# Side-chain swaps in a nanobody against an OB-fold protein

The target is an OB-fold nucleic acid binding domain-containing protein from Synergistales.

Target sequence: MNVLENAVAVAGRLHLVHGETIGENRMGRYFRFSVRQDTPWKDGSTRHDFLLARAYRPEVQNLLRELKEGTSIRVSGEIRSSVGSGEMYILADEVDILV

Starting nanobody: EVQLVESGGGLVQPGGSLRLSCAASDYISRFSSLGWYRQAPGKGREFVAAIFTDGDTDYADSVKGRFTISRDNSKNTVYLQMNSLRAEDTAVYYCAAFYVWSGGKTYWGQGTQVTVSS

The predicted pose of the binder on its target:
Amino acid sequence: MNVLENAVAVAGRLHLVHGETIGENRMGRYFRFSVRQDTPWKDGSTRHDFLLARAYRPEVQNLLRELKEGTSIRVSGEIRSSVGSGEMYILADEVDILV
Amino acid sequence: EVQLVESGGGLVQPGGSLRLSCAASDYISRFSSLGWYRQAPGKGREFVAAIFTDGDTDYADSVKGRFTISRDNSKNTVYLQMNSLRAEDTAVYYCAAFYVWSGGKTYWGQGTQVTVSS
């Protein structure tokens, strides 16, 4: 019996690490990025989260290559883990620019 | 391995100013955030200030308006300008750099002492 649900949508600011946006594995070349979220807490502090992401679909990679650090985006897809490291990331199915 | 070296600490009277520097052994543009933390005797390490790759900044309420974080990518250096210093600012100040990949890693400097005393 297989009950699988795996969907995520996050919005925030595009964060790129210079020189480290391209990766490659058995599934091919992918674009590495993250979604930065700044969340106010009740105590007046701000949480800063970097939600790691990868894009394999060529149209999504092409879009991301044209975007600048800090661009507001919405990423939808699923949560995956890297086989070797166990690092969790969003596998981006769609990226939308927010206005 | 990334090395962070703080400098600029010292003894200063209340109301005085100090400028802290943090020199990195790698390009600071590769870190997702850079920041300063401090630890007073007998207390936990607390957040002071952060700067992000898009230039955005964040400050603890206790230092807002008095402290300014900045960076110079060409010198791989992060600064903390501390004005209107108070006795409660006495602490060891640590530079921190956050690298987002490979599960995330924070690099810390060795600390520089700041003492505010009349």
């Amino acid at each position: 019996m297989n009950v699988l649900e795996n969907a995520v949508a996050v919005a925030g600011r595009l964060h790129l690490v210079h020189g480290e946006t391209i990766g490659e594995n058995r599934m091919g070349r992918y674009f590495r990025f993250s979604v930065r979220q700044d969340t106010p807490w009740k105590d007046g502090s701000t949480r800063h989260d970097f939600l790691l992401a990868r894009a394999y679909r060529p149209e999504v990679q092409n879009l991301l290559r044209e975007l600048k650090e800090g661009t507001s985006i919405r990423v939808s897809g699923e949560i995956r883990s890297s086989v070797g490291s166990g690092e969790m990331y969003i596998l981006a199915d769609e990226v939308d620019i927010l206005v | 391995e990334v090395q962070l070296v703080e400098s600029g600490g010292g003894l200063v009277q209340p109301g005085g100013s100090l400028r802290l520097s943090c020199a990195a052994s790698d390009y600071i543009s590769r870190f997702s955030s850079l920041g300063w933390y401090r630890q007073a005797p007998g207390k936990g390490r607390e957040f002071v200030a952060a700067i992000f790759t898009d230039g955005d900044t964040d400050y603890a309420d206790s230092v807002k308006g008095r402290f300014t974080i900045s960076r110079d990518n060409s010198k791989n250096t992060v600064y903390l300008q501390m004005n209107s210093l108070r006795a409660e600012d006495t602490a060891v100040y640590y530079c921190a750099a956050f690298y987002v990949w490979s599960g995330g890693k924070t690099y810390w400097g060795q600390g520089t002492q700041v003492t505010v005393s009349s």

Nothing here is measured in a lab: the structures are predicted, and each effect is judged by computation from the modelled interface.

## Design 1

What does S32Y+D54A do to the starting nanobody?

Predicted affinity falls, so the start remains the working design. In CDR1, S32 hydrogen-bonds to target H15 and rests against target F50, while D54 in CDR2 forms salt bridges with target R13 and R36. The variant cannot be placed reliably. Tyrosine may crowd a tight spot, and alanine gives up a complementary charge.

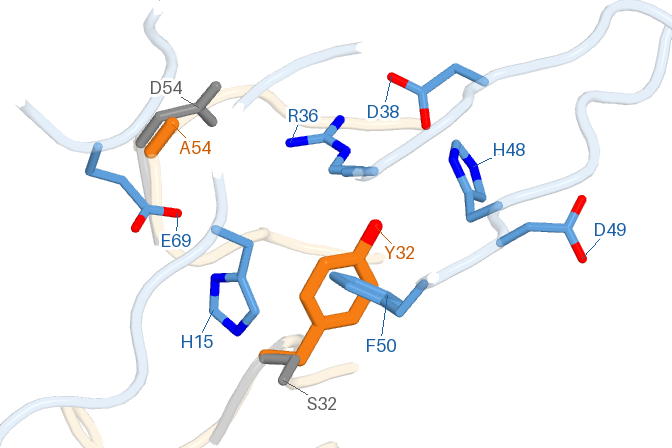
S32Y+D54A is overlaid on the earlier pose near target H15, R36 and F50, with old side chains gray, new ones orange and target residues blue. Throughout, dashed lines are the polar contacts of just the one model drawn; the discussion ignores those that don't recur across predictions.

## Design 2

How does the conservative pair F52Y+V100L fare?

It lowers predicted affinity. Binder F52 lies against target R36, H48 and F50, and V100 in CDR3 meets target F50 and L52. No dependable pose emerges, perhaps because this patch lacks room for an added hydroxyl or a longer branch.

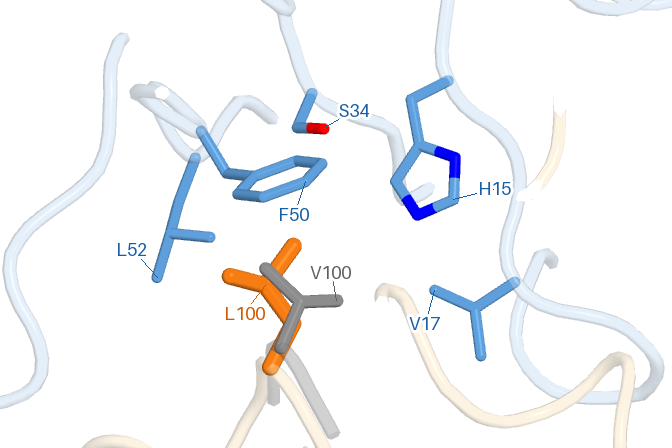
V100L is shown with target H15, F50 and L52.

## Design 3

What happens with D56E+F98L+V100L?

Predicted affinity drops, and the new contacts are uncertain. Binder D56 pairs with target R13 and R36, while binder F98 and V100 both touch target F50. V100L has now appeared in two losses, but never alone, so it is only a suspect.

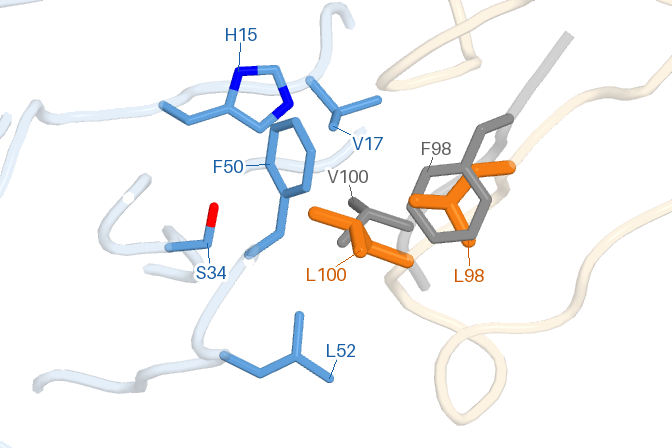
V100L+F98L appears beside target F50 and L52.

## Design 4

Where does F98G+V100I take predicted affinity?

It falls, leaving no trustworthy pose. Both original side chains lean on target F50. Glycine removes an entire ring and may loosen CDR3, while isoleucine adds bulk beside target L52. Either swap could be responsible.

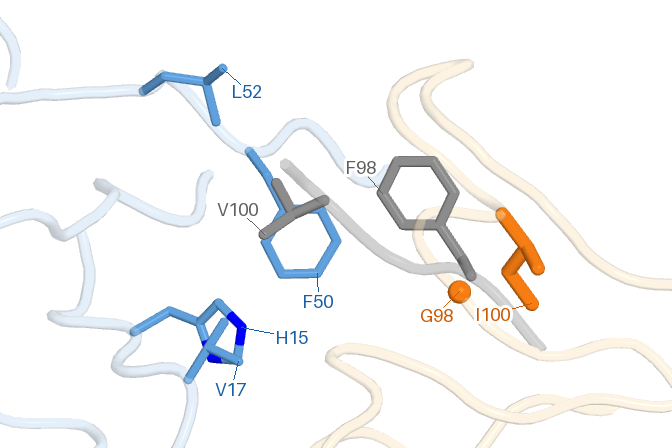
V100I+F98G is laid onto the earlier pose by target F50 and L52.

## Design 5

What is the effect of F52N+D56W+W101N?

The design loses predicted affinity and has no clear placement. Binder W101 spreads across target V17, E20, R32, F33 and L52, and binder F52 covers the patch around target F50. Small, polar asparagines probably replace neither ring well, and tryptophan at 56 cannot form salt bridges.

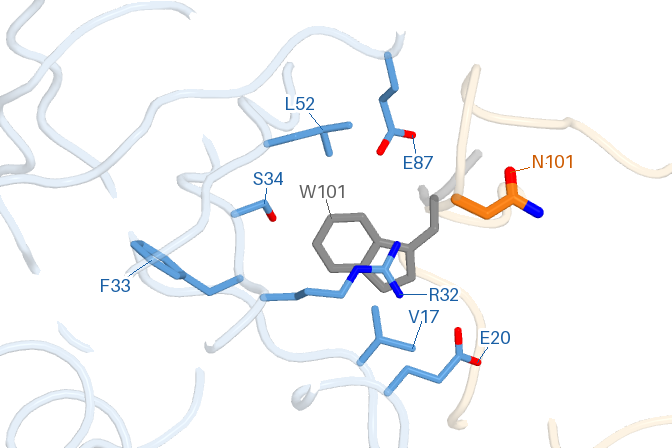
W101N is overlaid on the earlier pose among target V17, R32, F33 and L52.

## Design 6

How does CDR3 respond to F98V+Y99I+S102G?

Predicted affinity declines. Beforehand, F98 touches target F50, Y99 hydrogen-bonds to target E20, and the S102 backbone bonds to target E87. The new arrangement is unresolved, though reduced aromatic packing or a floppier loop could explain the loss.

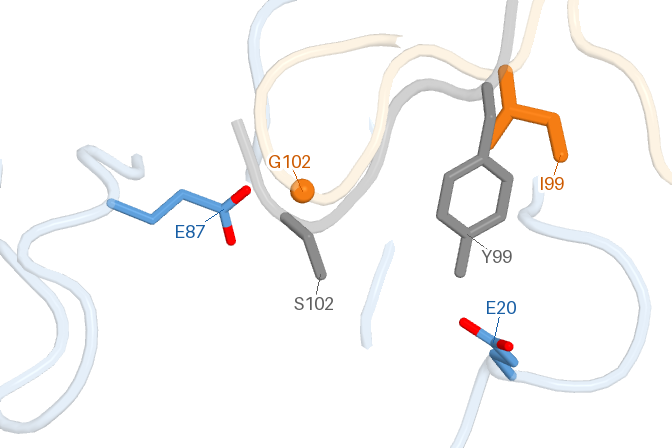
S102G+Y99I is drawn with target E20 and E87.

## Design 7

What follows from S32Q+T53R+V100K?

A fall in predicted affinity follows, without a convincing pose. Binder S32 and T53 both hydrogen-bond to target H15, and T53 also bonds to target E69. All three replacements are longer, and lysine would bring a charge against the hydrophobic target F50 and L52, a plausible penalty.

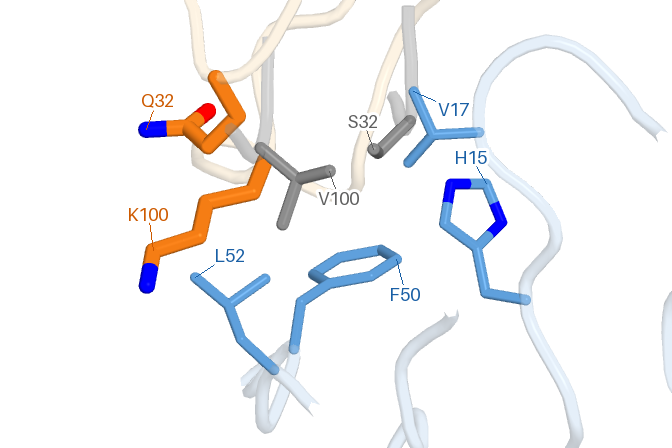
V100K+S32Q is shown near target H15, F50 and L52.

## Design 8

Does S32Y+D56R help or hurt?

It hurts predicted affinity, and the start is still the working design. Arginine at 56 would face target R13 and R36, the aspartate's former partners, and might repel them. Tyrosine may again be too large beside target H15. With no reliable pose, both ideas remain inferences.

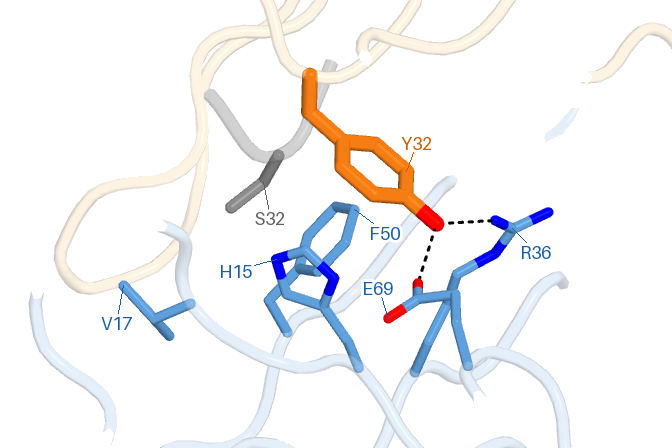
S32Y appears with target H15, R36 and F50.

## Design 9

What comes of Y99D+W101F?

Predicted affinity rises, and this becomes the working design. Y99's hydrogen bond to target E20 disappears, and D99 finds no lasting partner. F101 gives up target E20 but keeps V17, R32, F33 and L52, adds H15, L16 and S34, and makes a backbone hydrogen bond with target R32.

Elsewhere, binder R30 settles against target H18, while binder S102 and G103 lose their backbone bonds to target E87. The smaller ring may seat well enough to outweigh the lost bonds, although the two swaps are not tested separately.

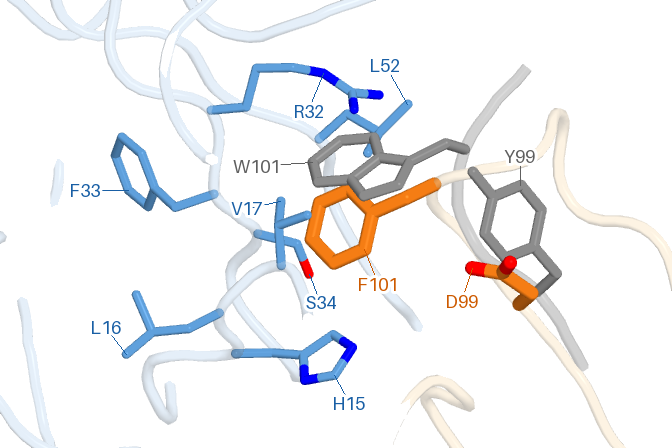
W101F+Y99D is shown with target H15, L16, V17, R32, F33, S34 and L52.

## Design 10

How does the working design take S32I+S33G?

Predicted affinity falls sharply, and the binder's position becomes uncertain. Isoleucine cannot reproduce S32's hydrogen bond to target H15. Binder S33 only grazes target F50, so any cost of glycine may come from added flexibility.

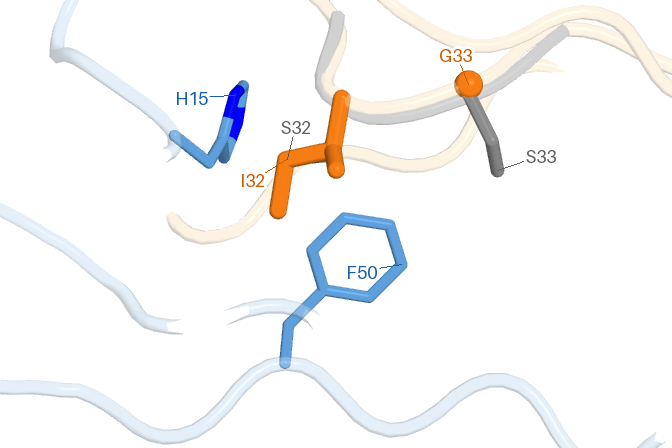
S32I+S33G is superimposed on the earlier pose beside target H15 and F50.

## Design 11

What does F52L+D56P do in CDR2?

It causes a large fall in predicted affinity, with no dependable pose. Leucine lacks the flat ring that meets target R36, H48 and F50. Proline removes the salt bridge to target R36 and may also distort the loop.

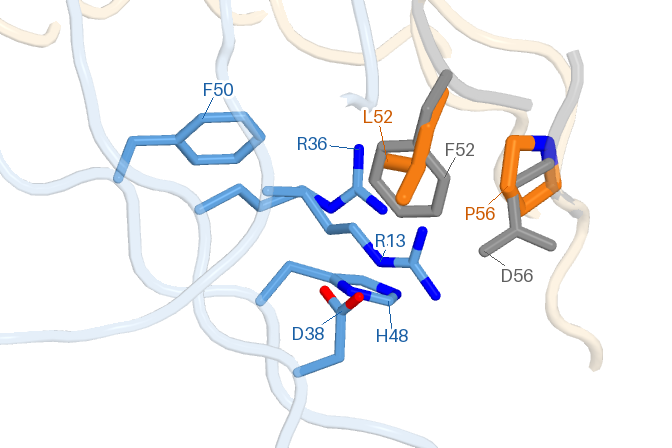
F52L+D56P is drawn near target R36, H48 and F50.

## Design 12

How do the two added acids of S29E+F101D fare?

Predicted affinity plunges, and the new contacts cannot be assigned. Binder S29 hydrogen-bonds to target H18, while F101 nestles among target residues including V17, F33 and L52. Putting a charged aspartate against those nonpolar neighbors seems the likelier problem.

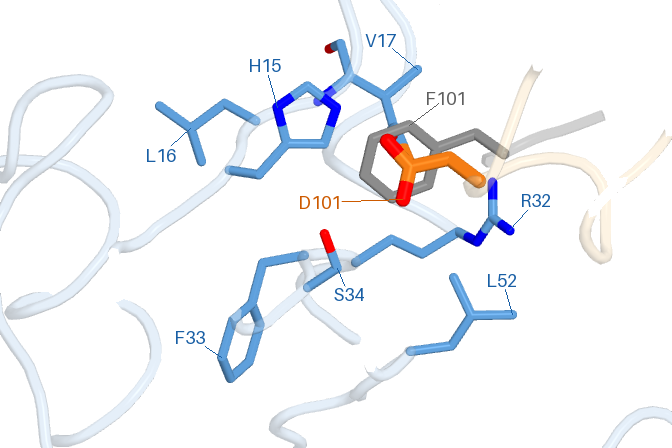
F101D is shown among target V17, R32, F33 and L52.

## Design 13

What results from R30K+F52L+F101T?

Predicted affinity is far lower, and no clear pose forms. Binder R30 had rested on target H18, and the two phenylalanines had covered the patches around target F50 and V17. Losing both rings probably strips away much of the packing, though lysine's share is unknown.

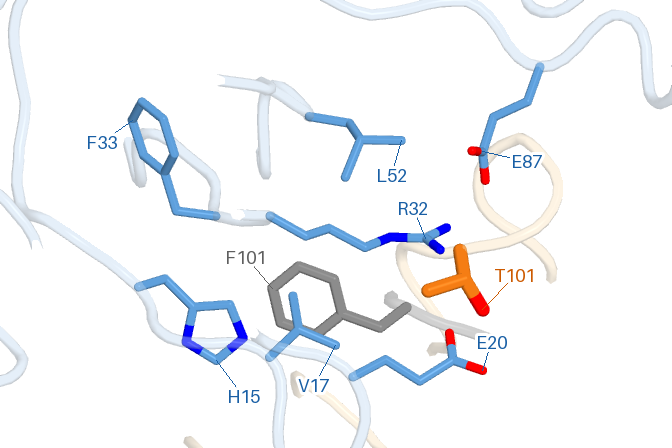
F101T appears beside target V17, R32, F33 and L52.

## Design 14

Which way does S29E+T53K move predicted affinity?

It rises strongly, and both swaps join the working design. E29 lies against target H18 in place of serine's hydrogen bond. K53 loses threonine's hydrogen bonds to target H15 and E69 but still touches both, and now bonds to the backbone of target L16.

Lysine's reach, and its positive charge near the acidic target E69, may explain the gain, but neither swap is isolated. S29E is tolerated here, which points toward F101D as the trouble in design 12.

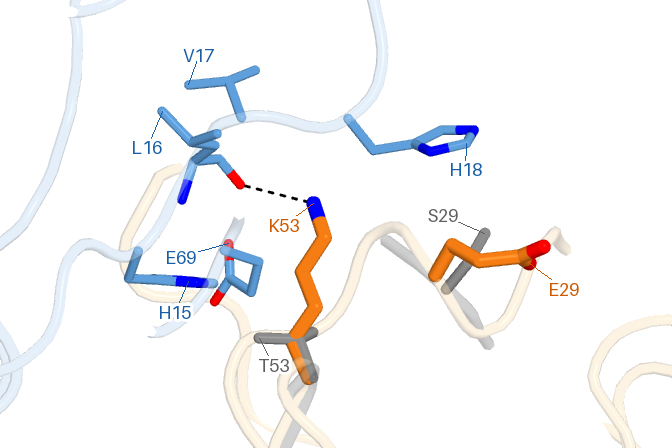
T53K+S29E is shown with target H15, L16, H18 and E69.

## Design 15

What happens with E29L+F98Y?

Predicted affinity falls steeply, so neither swap is kept. Leucine replaces an acid beside target H18 with a nonpolar group, and tyrosine adds a hydroxyl to the ring touching target F50. Without a reliable pose, this design alone cannot show which matters.

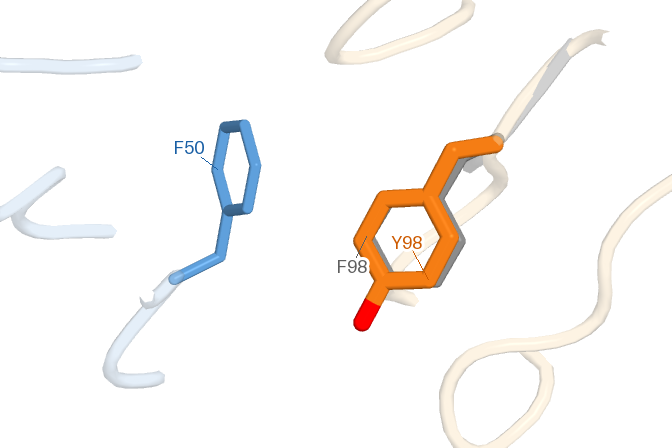
F98Y is laid onto the earlier pose next to target F50.

## Design 16

How does S33N+D56T compare with the working design?

Its predicted affinity is much lower and its placement doubtful. Threonine removes the like-charge pairing between D56 and target D38, but also the salt bridge to target R36, which may matter more. Asparagine could also be too bulky where S33 brushes target F50.

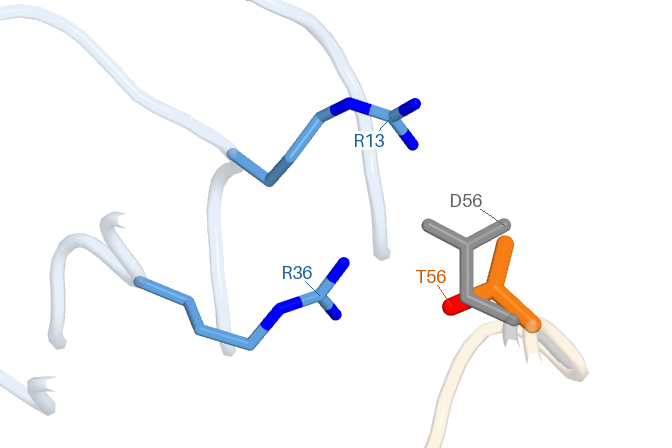
D56T is overlaid on the earlier pose near target R13 and R36.

## Design 17

What does Y27T+S33A+F98Y bring?

Predicted affinity goes up, and all three swaps enter the working design. The contacts do not explain why: position 27 still only skims target H18, 33 still grazes target F50, and 98 still rests on that same ring. Since F98Y is acceptable here, E29L becomes the likelier culprit in design 15.

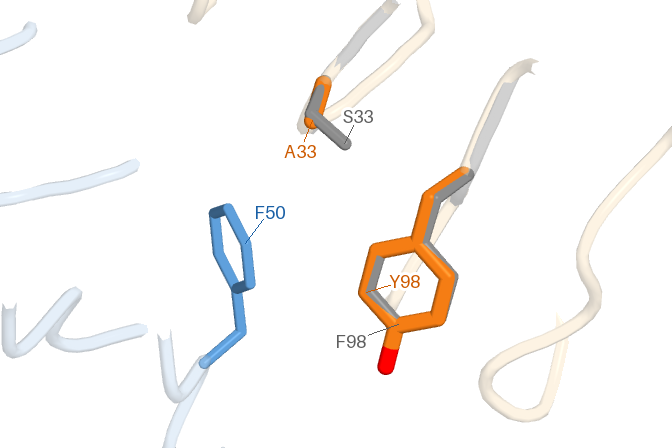
F98Y+S33A is drawn beside target F50.

## Design 18

What is the effect of F52L+D58E?

Predicted affinity drops heavily, with no credible pose, and the swaps are discarded. Binder D58 touches and hydrogen-bonds to target H48, and the longer glutamate may spoil that geometry. Every design containing F52L has lost badly, suggesting that the ring matters, although this swap always has company.

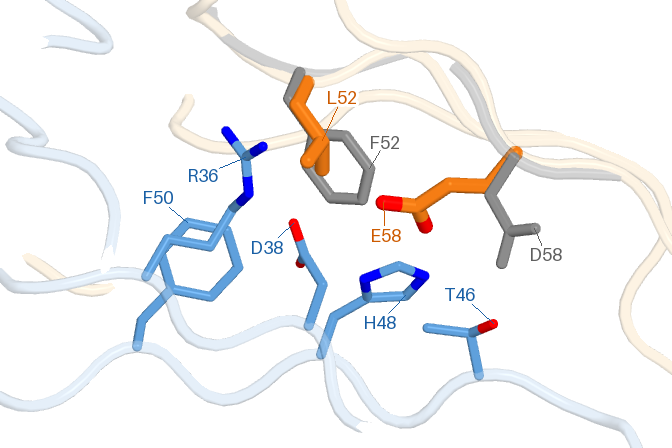
D58E+F52L is superimposed on the earlier pose near target R36, H48 and F50.

## Design 19

How does D58Q+F101W turn out?

Predicted affinity falls a long way, and the working design stands. Glutamine changes both length and charge beside target H48, while tryptophan enlarges the ring near target V17 and L52. The new contacts are unknown. Tryptophan was accommodated in the starting nanobody, so the cost may come from D58Q, from a poorer fit in the altered binder, or from both.

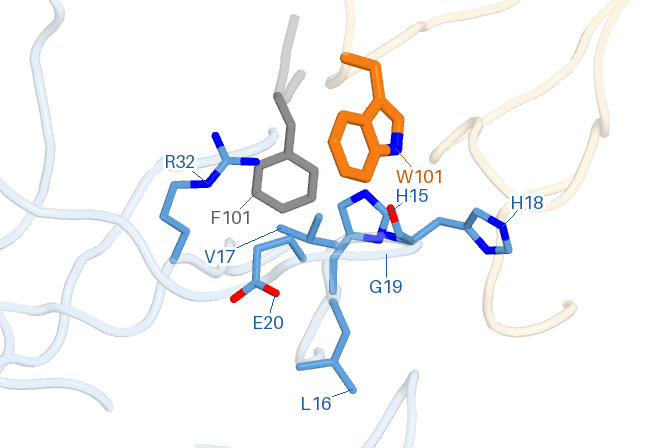
F101W is overlaid on the earlier pose by target H15, V17, E20 and R32.

## What the predictions favor

The best is design 17, which carries Y27T+S29E+S33A+T53K+F98Y+Y99D+W101F. It has a confidently modelled interface and far higher predicted affinity than the start.

Final sequence: EVQLVESGGGLVQPGGSLRLSCAASDTIERFSALGWYRQAPGKGREFVAAIFKDGDTDYADSVKGRFTISRDNSKNTVYLQMNSLRAEDTAVYYCAAYDVFSGGKTYWGQGTQVTVSS

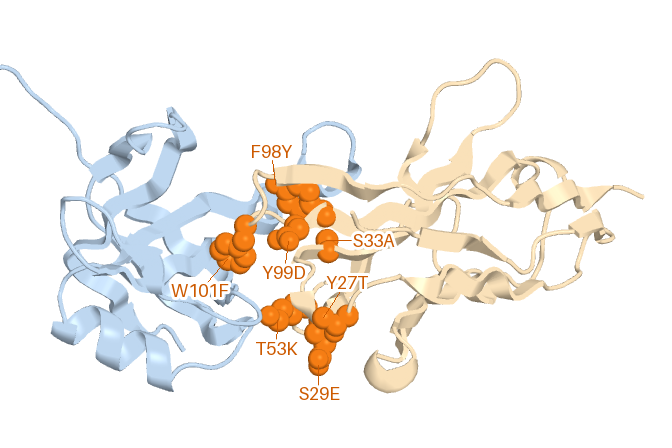
The final complex shows the target in pale blue, the binder in pale orange and the side chains that differ from the start as orange spheres.

Because the swaps always come in groups, preferences at single positions are inferences. The predictions favor a nonpolar center: phenylalanine at binder 52, an aromatic ring at 98 and valine at 100 around target F50, plus phenylalanine at 101 against target H15 to V17, R32 to S34, and L52.

Around that center, they favor serine at binder 32 for target H15, a small residue such as alanine at 33, and lysine at 53 reaching target L16 and E69. Binder E29 and R30 meet target H18, aspartates at 54 and 56 pair with target R36, and aspartate at 58 bonds to target H48. The original hydrogen bonds from CDR3 to target E20 and E87 appear dispensable.

The predictions argue against bulk at binder 32, removal of the rings at 52, 98 or 101, charge at 100 or 101, and replacement of the CDR2 aspartates, even by glutamate.